# Nanobody substitutions against a COX17-domain protein

This site on a COX17-domain-containing protein from Agaricomycetes posed a problem of mixed chemistry. Acidic, basic and hydrophobic side chains lay close together on a helical surface flanked by loops, so a binder had to cover nonpolar groups without leaving buried charges unpaired. All structures and outcomes below were computed, and experiments might show otherwise.

Target sequence: MFEKITSLWSSKPTQDAASLDKPYDPTDPKMNPLNPQGLKPCCACPQTKSARDDCFLRYGPEADEKCKDLVQQHIACMRSLGFKL

Starting nanobody (VHH): EVQLVESGGGLVQPGGSLRLSCAASGFTLSSSHYIGWVRRAPGKGEELVARIYLYDGSTSYADSVKGRFTISADISKNTAYLQMNSLRVEDTAVYYCARGQDSDPYGYEPRFYWGQGTLVTVSS

Predicted structure:
């Protein structure tokens, strides 16, 4: 009878509606409308990505100091596409 | 151990050509890598003259070398190349091979290596 009471409660979704354990996927346009093309991190924000990565190639061991602003610019662009950084 | 070994430098006359090689050891070149060439001329800072992104083969060149230098990579030989044509005296420098890794959005360690360099002298 209590199991049938549980089914009387079933006008609401049971576990699946309350289960939001699926991780956020910023490449899924249904979860993330800021990225309607579903761009992957490798391919999103190519101008800021190239600027950051070229700076790191150029400065090598000094890059963490010399490239801080470019890292922040790429992070800002990625956030505008709904990536959680 | 991860190493990049540059070779192919030397003395060349203006207008000549050289091909630099960058042999990777201790790791395999893959689509997640950037390979670049950085040069240091006497009394000057670092200049990234060329890089290739192995994911899609896209390249970028400094304005000072566009049309004269060509970067390429051969993953099967674990080697990258810089073809240098129409060399000028101002191209005289130590040339370093550099590896970057595409590690978006957070990056992974190690991210970057430079080799020990190969000297290119352009002089008549």
């Amino acid at each position: 009878m209590f199991e049938k009471i549980t089914s009387l409660w079933s006008s609401k979704p049971t576990q699946d509606a309350a289960s939001l354990d699926k991780p956020y996927d910023p490449t899924d346009p249904k979860m993330n409308p800021l990225n309607p093309q579903g761009l992957k991190p490798c391919c999103a924000c190519p101008q800021t990505k190239s600027a950051r990565d070229d700076c790191f190639l150029r400065y090598g061991p000094e890059a963490d100091e010399k490239c801080k602003d470019l890292v922040q610019q790429h992070i800002a662009c990625m956030r505008s596409l709904g990536f959680k950084l | 151990e991860v190493q990049l070994v540059e070779s192919g430098g030397g003395l060349v006359q203006p207008g000549g050509s050289l091909r630099l090689s960058c042999a990777a050891s201790g790791f395999t070149l893959s689509s997640s890598h950037y390979i670049g060439w950085v040069r240091r001329a006497p009394g000057k800072g670092e200049e990234l003259v060329a890089r290739i992104y192995l994911y899609d083969g896209s390249t970028s060149y400094a304005d000072s070398v566009k049309g004269r230098f060509t970067i390429s990579a051969d993953i099967s030989k674990n080697t990258a190349y810089l073809q240098m044509n129409s060399l000028r005296v101002e191209d005289t420098a130590v040339y370093y091979c550099a590896r970057g890794q595409d590690s978006d959005p957070y990056g992974y360690e190690p991210r970057f290596y430079w080799g020990q360099g190969t000297l290119v002298t352009v002089s008549s």

Numbering is sequential along each chain and follows no antibody scheme. Residues belong to the binder unless marked as the target's. Each variant was made from, and compared with, the best design so far, called the incumbent.

## Y53R and Y108F

Y53 in CDR2 only grazed target C42 and K49, and Y108 in CDR3 had no steady contact. Predicted binding was greatly improved, and both substitutions were kept.

R53 hydrogen-bonded to the backbone of target C42, despite the nearby positive charge of target K49, and Y55 gained packing against target C43. F108 made no steady contact. The new bond may have helped, but neither substitution was tested alone here.

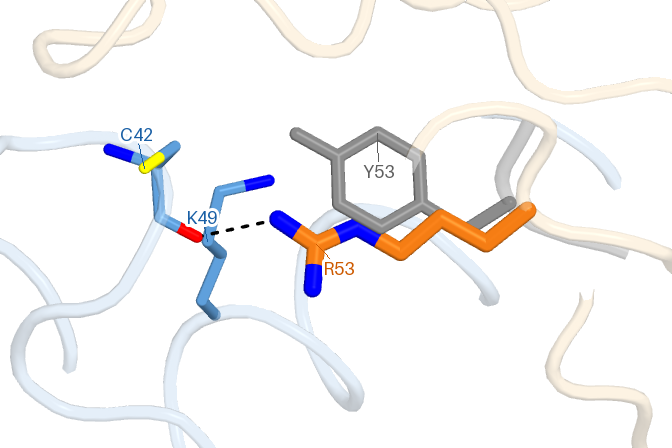
Y53R is shown with the old side chain in gray, the new one in orange, and target C42 and K49 in blue. Each close-up shows one of several predicted models, with close polar atoms joined by dashes; a bond that most other predictions lack is treated as absent in the text.

## L54I and E109I

Neither L54 in CDR2 nor E109 in CDR3 steadily touched the target. The calculation disfavored the pair. I109 packed against target F56, but R53 lost its bond to target C42, Y55 its packing there, and Y34 its bond to target K49. These losses probably outweighed the hydrophobic gain.

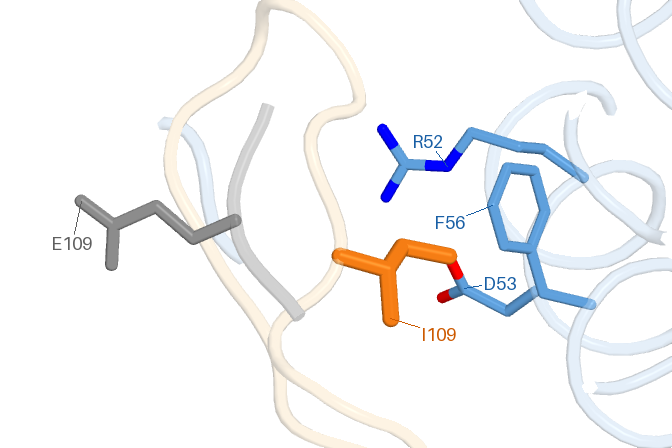
E109I appears with target R52, D53 and F56, the old binder laid onto the new pose.

## R53G

R53 had supplied the hydrogen bond to the target C42 backbone. Glycine was predicted to be severely damaging, and the variant could not be reliably placed on the target. Losing the side chain, loosening CDR2, or both could account for this.

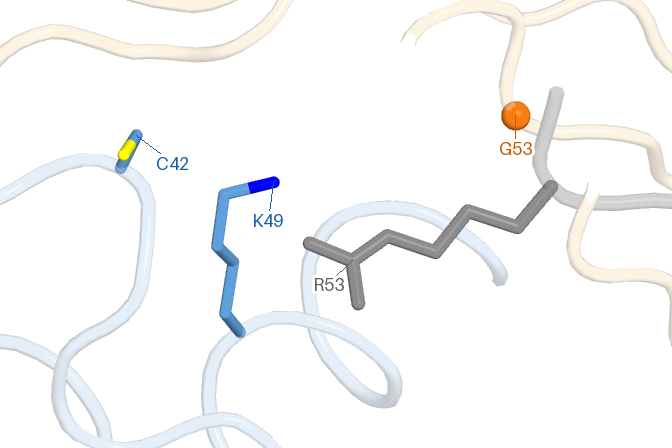
R53G is shown with target C42 and K49.

## Y34F

Y34 in CDR1 hydrogen-bonded to target K49 and D53 and lay against target D53 and L57. Removing its hydroxyl was computed to be favorable, and this variant became the incumbent.

F34 preserved the ring packing. R53 traded its bond to target C42 for a hydrogen bond to target S50 and a salt bridge with target D53. The hydroxyl may have been occupying a carboxylate that arginine could use better.

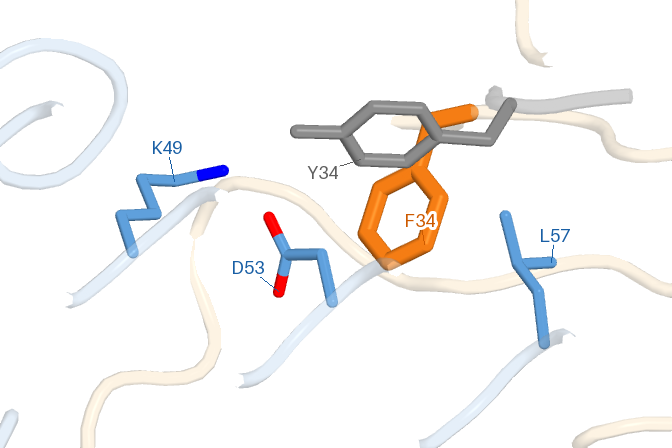
Y34F is drawn with target K49, D53 and L57.

## F34N, G107L and F112Y

F34 covered target D53 and L57. In CDR3, G107 brushed target R52 and F56, and F112 rested against target F56. Predicted binding was sharply reduced, and no dependable complex emerged. Lost ring packing or crowding at 107 was plausible, but the causes could not be separated.

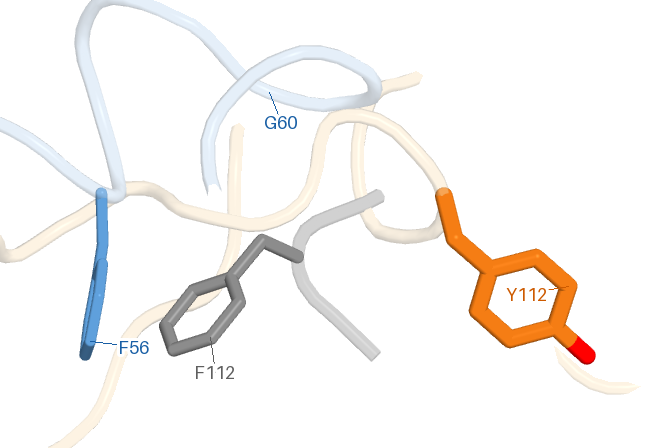
F112Y appears with target F56 and G60, the variant laid onto the earlier pose.

## G100S and E109I

G100 in CDR3 lightly touched target L57, while E109 had no steady partner. The pair was strongly disfavored by the calculation. The binder shifted, leaving S100 grazing target D53 and I109 grazing target R52. R53 lost its salt bridge, which new CDR3 packing apparently failed to offset.

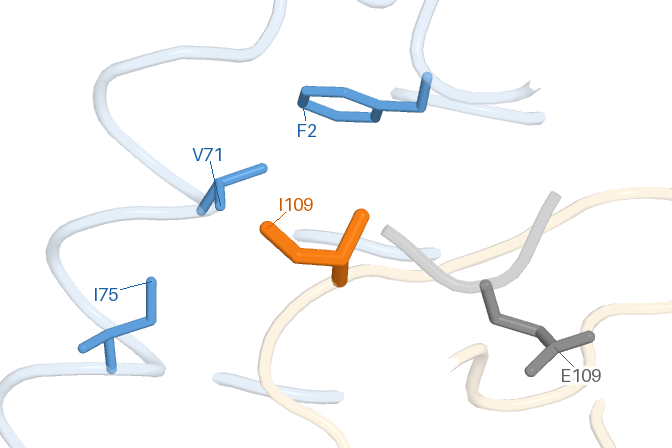
E109I is shown with target F2, V71 and I75, the old binder superimposed on the new pose.

## R51G and R53E

R51 in CDR2 formed a salt bridge with target D54 and lay against target L57, while R53 engaged target S50 and D53. Replacing both was computed to be highly unfavorable, with no reliable binding mode. Removing two cations and adding a carboxylate probably turned attraction to the target's aspartates into repulsion.

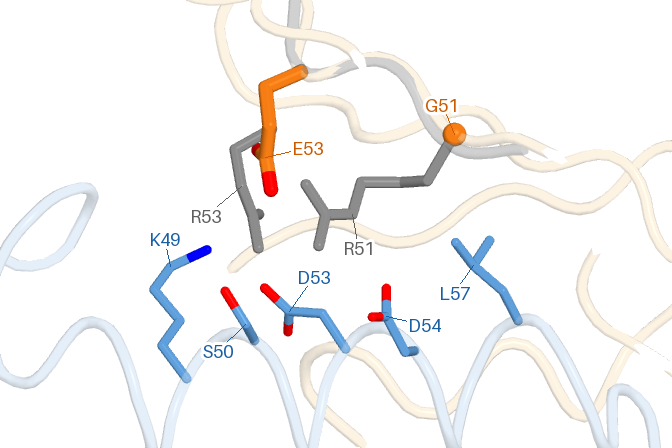
R51G and R53E, laid onto the earlier pose, appear with target K49, S50, D53, D54 and L57.

## R51N and F112W

R51 paired with target D54, and F112 contacted target F56. Predicted binding was greatly reduced, and the binder's placement became uncertain. Short, neutral asparagine cannot form the salt bridge, though the bulkier tryptophan may also have contributed.

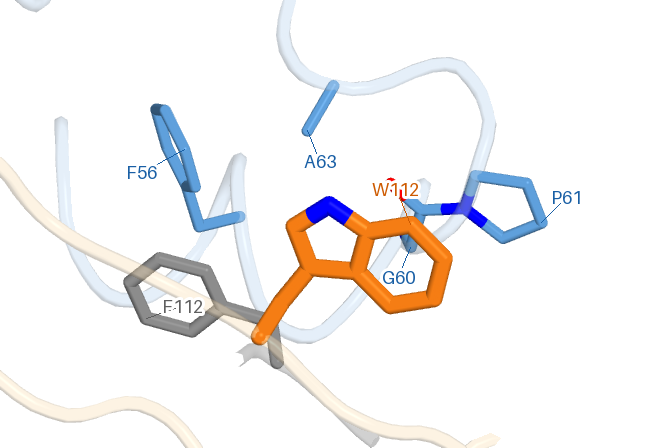
F112W is drawn with target F56, G60, P61 and A63.

## R53K, G100T and Y106N

R53 bonded to target S50 and D53, G100 grazed target L57, and Y106 in CDR3 packed against target L85. The combination was predicted to be very damaging.

In a shifted pose, T100 met target D53, but K53 had no steady partner and N106 only skimmed target P26, F83, K84 and L85. Positive charge alone did not preserve arginine's contacts here, and losing the ring at 106 may have added to the cost.

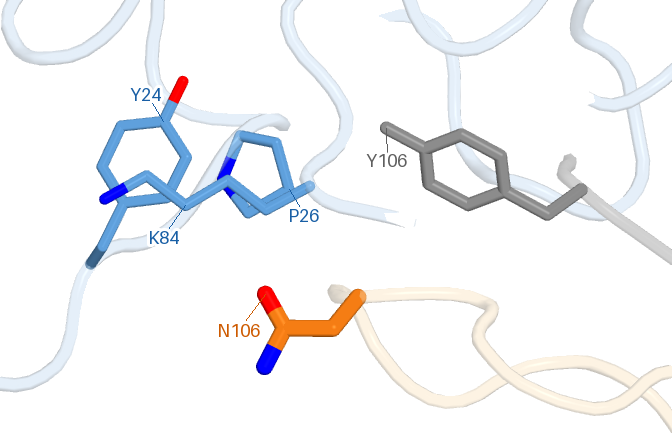
Y106N appears with target Y24, P26 and K84, the old binder laid onto the new pose.

## R51S and P105N

R51 contacted target D54 and L57, and the backbone of P105 in CDR3 hydrogen-bonded to target R52. The calculation strongly disfavored this variant and gave no trustworthy pose. Loss of the salt bridge was again a likely cause, although removing proline could also have loosened the loop.

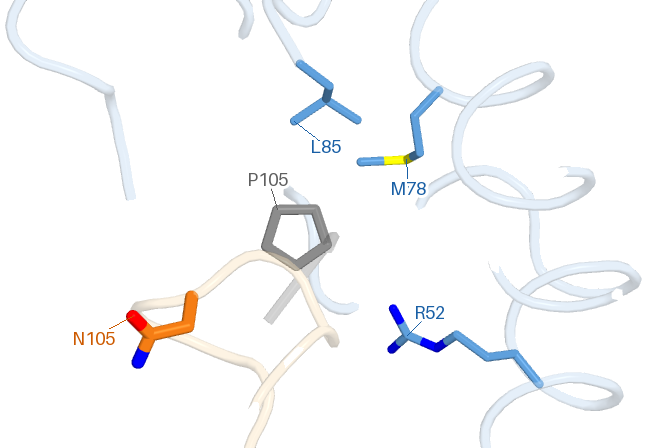
P105N is shown with target R52, M78 and L85, the variant superimposed on the earlier pose.

## R53L and G107Y

R53 made polar contacts with target S50 and D53, while G107 lightly touched target R52 and F56. Predicted binding was reduced. The binder moved, and neither new side chain found a steady partner. Leucine's inability to replace arginine's hydrogen bonding offered one explanation.

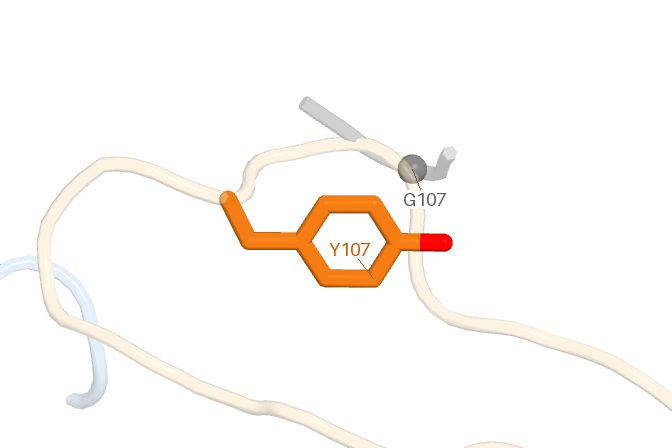
G107Y is shown with the old binder laid onto the new pose and no target residue near enough to draw.

## F34A, R53Y and P105D

F34 lay against target D53 and L57, R53 bonded to target S50 and D53, and the P105 backbone bonded to target R52. Together the substitutions were predicted to be advantageous, and all three were carried forward.

The pose shifted. Y53 packed against target S50 and D53 and hydrogen-bonded to the latter, while A34 only grazed target L57 and D105 had no steady contact. Y106 gained target P41 and F83, and F108 now covered target D53, F56 and L57, although F112 left target F56. A smaller residue at 34 may have allowed this fit, which would explain why tyrosine at 53 now made contacts it had lacked at the start. No substitution was isolated, however.

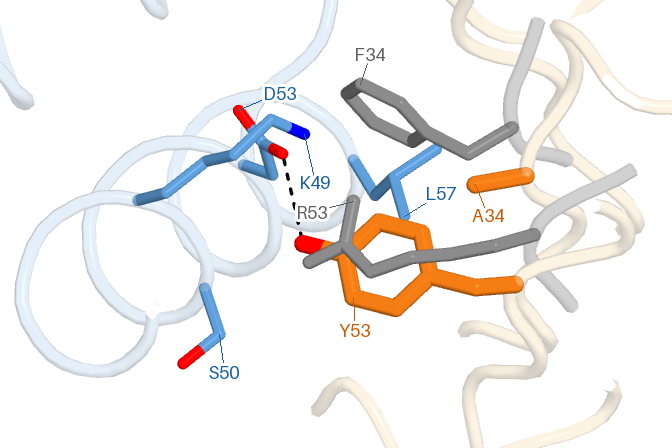
R53Y and F34A are drawn with target K49, S50, D53 and L57.

## R51K and G100D

R51 still paired with target D54, and G100 still brushed target L57. The variant was computed to be highly unfavorable and had no dependable pose. Lysine may have failed to reproduce arginine's hydrogen-bond geometry, or aspartate may have been too large and charged for a spot beside the target leucine.

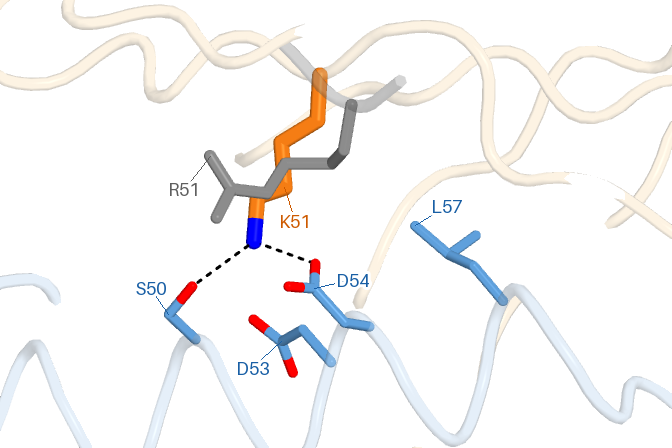
R51K appears with target S50, D53, D54 and L57.

## G107I, F108I and Y113F

G107 grazed target R52, F108 covered target D53, F56 and L57, and Y113 in CDR3 hydrogen-bonded to the target R58 backbone. The calculation disfavored the set. None of the new residues kept steady contact in the shifted pose. Framework W114 regained a bond to the target L57 backbone, apparently too little compensation.

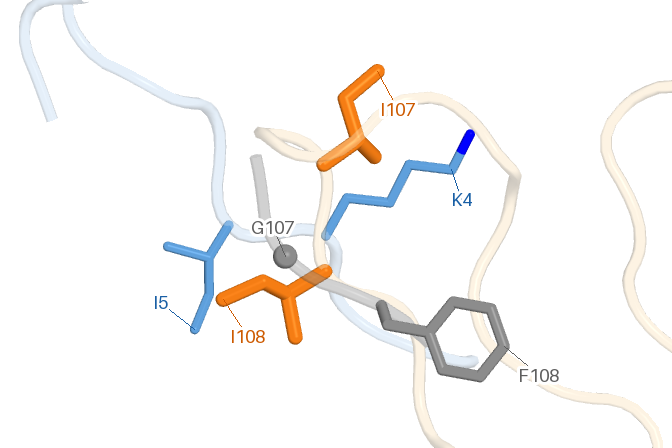
F108I and G107I are shown with target K4 and I5, the old binder laid onto the new pose.

## F108Y

The F108 ring sat against target D53, F56 and L57. Adding a hydroxyl reduced predicted binding. The binder shifted and Y108 merely brushed target R52, while Y106 and Y113 lost their hydrogen bonds to target R52 and R58, respectively. The largely nonpolar patch probably accommodated the hydroxyl poorly.

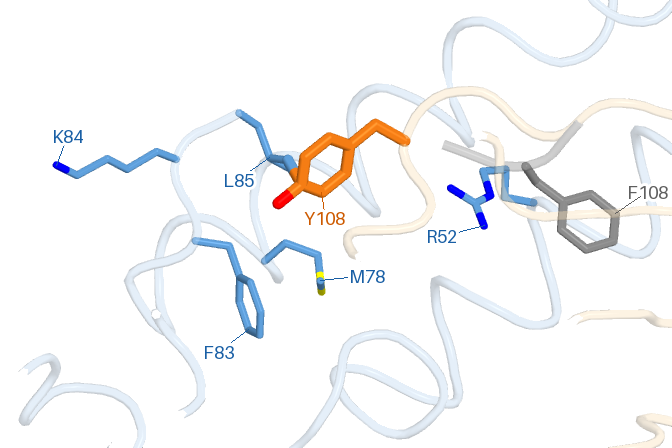
F108Y appears with target R52, M78, F83, K84 and L85, the old binder superimposed on the new pose.

## Y106F and F108Y

Y106 packed against target P41, M78, F83 and L85, and its backbone bonded to target R52. F108 contacted target D53, F56 and L57. The pair was computed to be unfavorable.

F106 kept most of that packing but lost target M78 and the hydrogen bond. Y108 met target R52 and D53, again leaving the hydrophobic patch. Since F108Y alone had been disfavored, the effect of Y106F remained unclear.

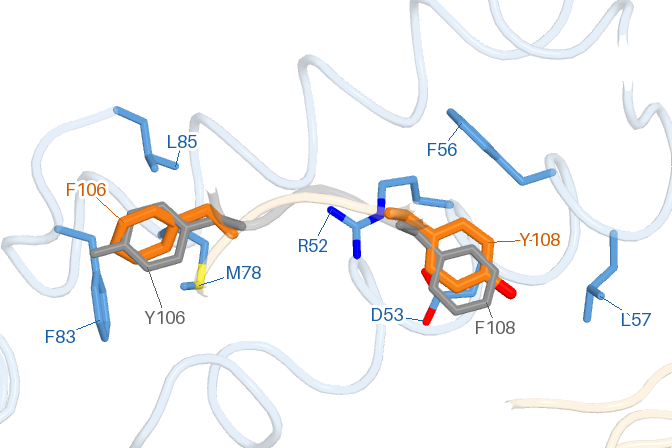
Y106F and F108Y are drawn with target R52, D53, F56, L57, M78, F83 and L85.

## F108W

F108 occupied the surface formed by target D53, F56 and L57. Tryptophan was predicted to be damaging. The pose shifted, W108 packed against target R52, and F112 took over target F56 and L57. Y106 and Y113 again lost their hydrogen bonds, suggesting that the larger ring did not fit the incumbent's arrangement.

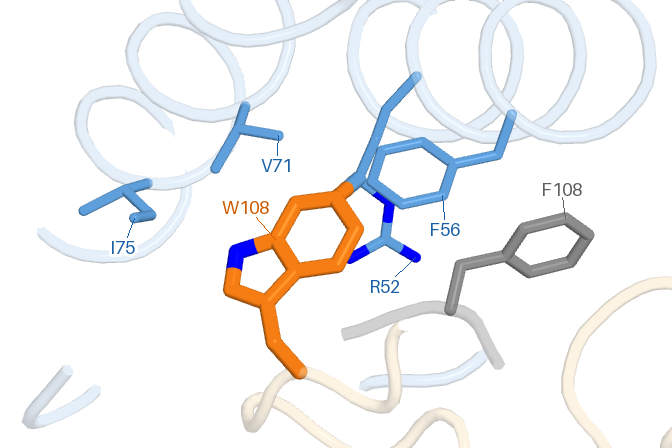
F108W is shown with target R52, F56, V71 and I75, the old binder laid onto the new pose.

## The final design and what the target wanted

The best design was the F34A, R53Y and P105D variant. It differed from the start by Y34A, P105D and Y108F, with greatly improved predicted binding and a confidently modelled interface.

Final sequence: EVQLVESGGGLVQPGGSLRLSCAASGFTLSSSHAIGWVRRAPGKGEELVARIYLYDGSTSYADSVKGRFTISADISKNTAYLQMNSLRVEDTAVYYCARGQDSDDYGFEPRFYWGQGTLVTVSS

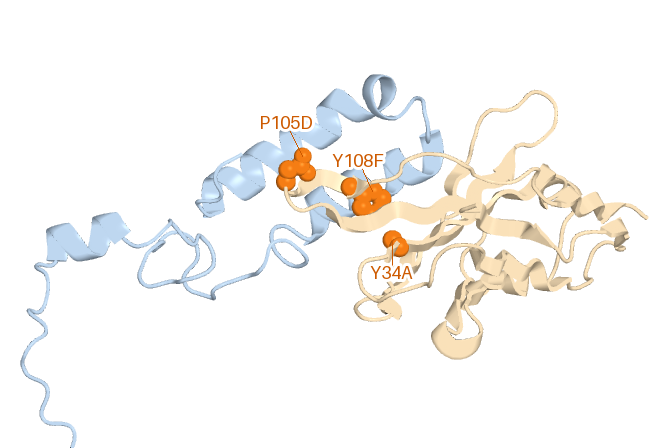
The whole final complex is shown with the target pale blue, the binder pale orange, and side chains that differ from the start as orange spheres.

The predictions favored polar partners along the target helix: arginine at 51 for target D54, and a hydrogen-bonding side chain at 53 for target D53. Arginine filled that second role alongside F34, and tyrosine did so alongside A34. They also favored phenylalanine at 108 over target F56 and L57, and an aromatic ring at 106 against target P41, M78, F83 and L85.

Supporting contacts, none tested alone, included the D102 salt bridge with target K49, R111 packing against target F56 and G60, and hydrogen bonds from Y113 and framework E46 to target R58.

The predictions argued against glycine at 53, tyrosine or tryptophan at 108, and a tyrosine hydroxyl at 34 alongside R53. Every variant that replaced R51 or enlarged G100 was strongly disfavored, although each also carried other substitutions.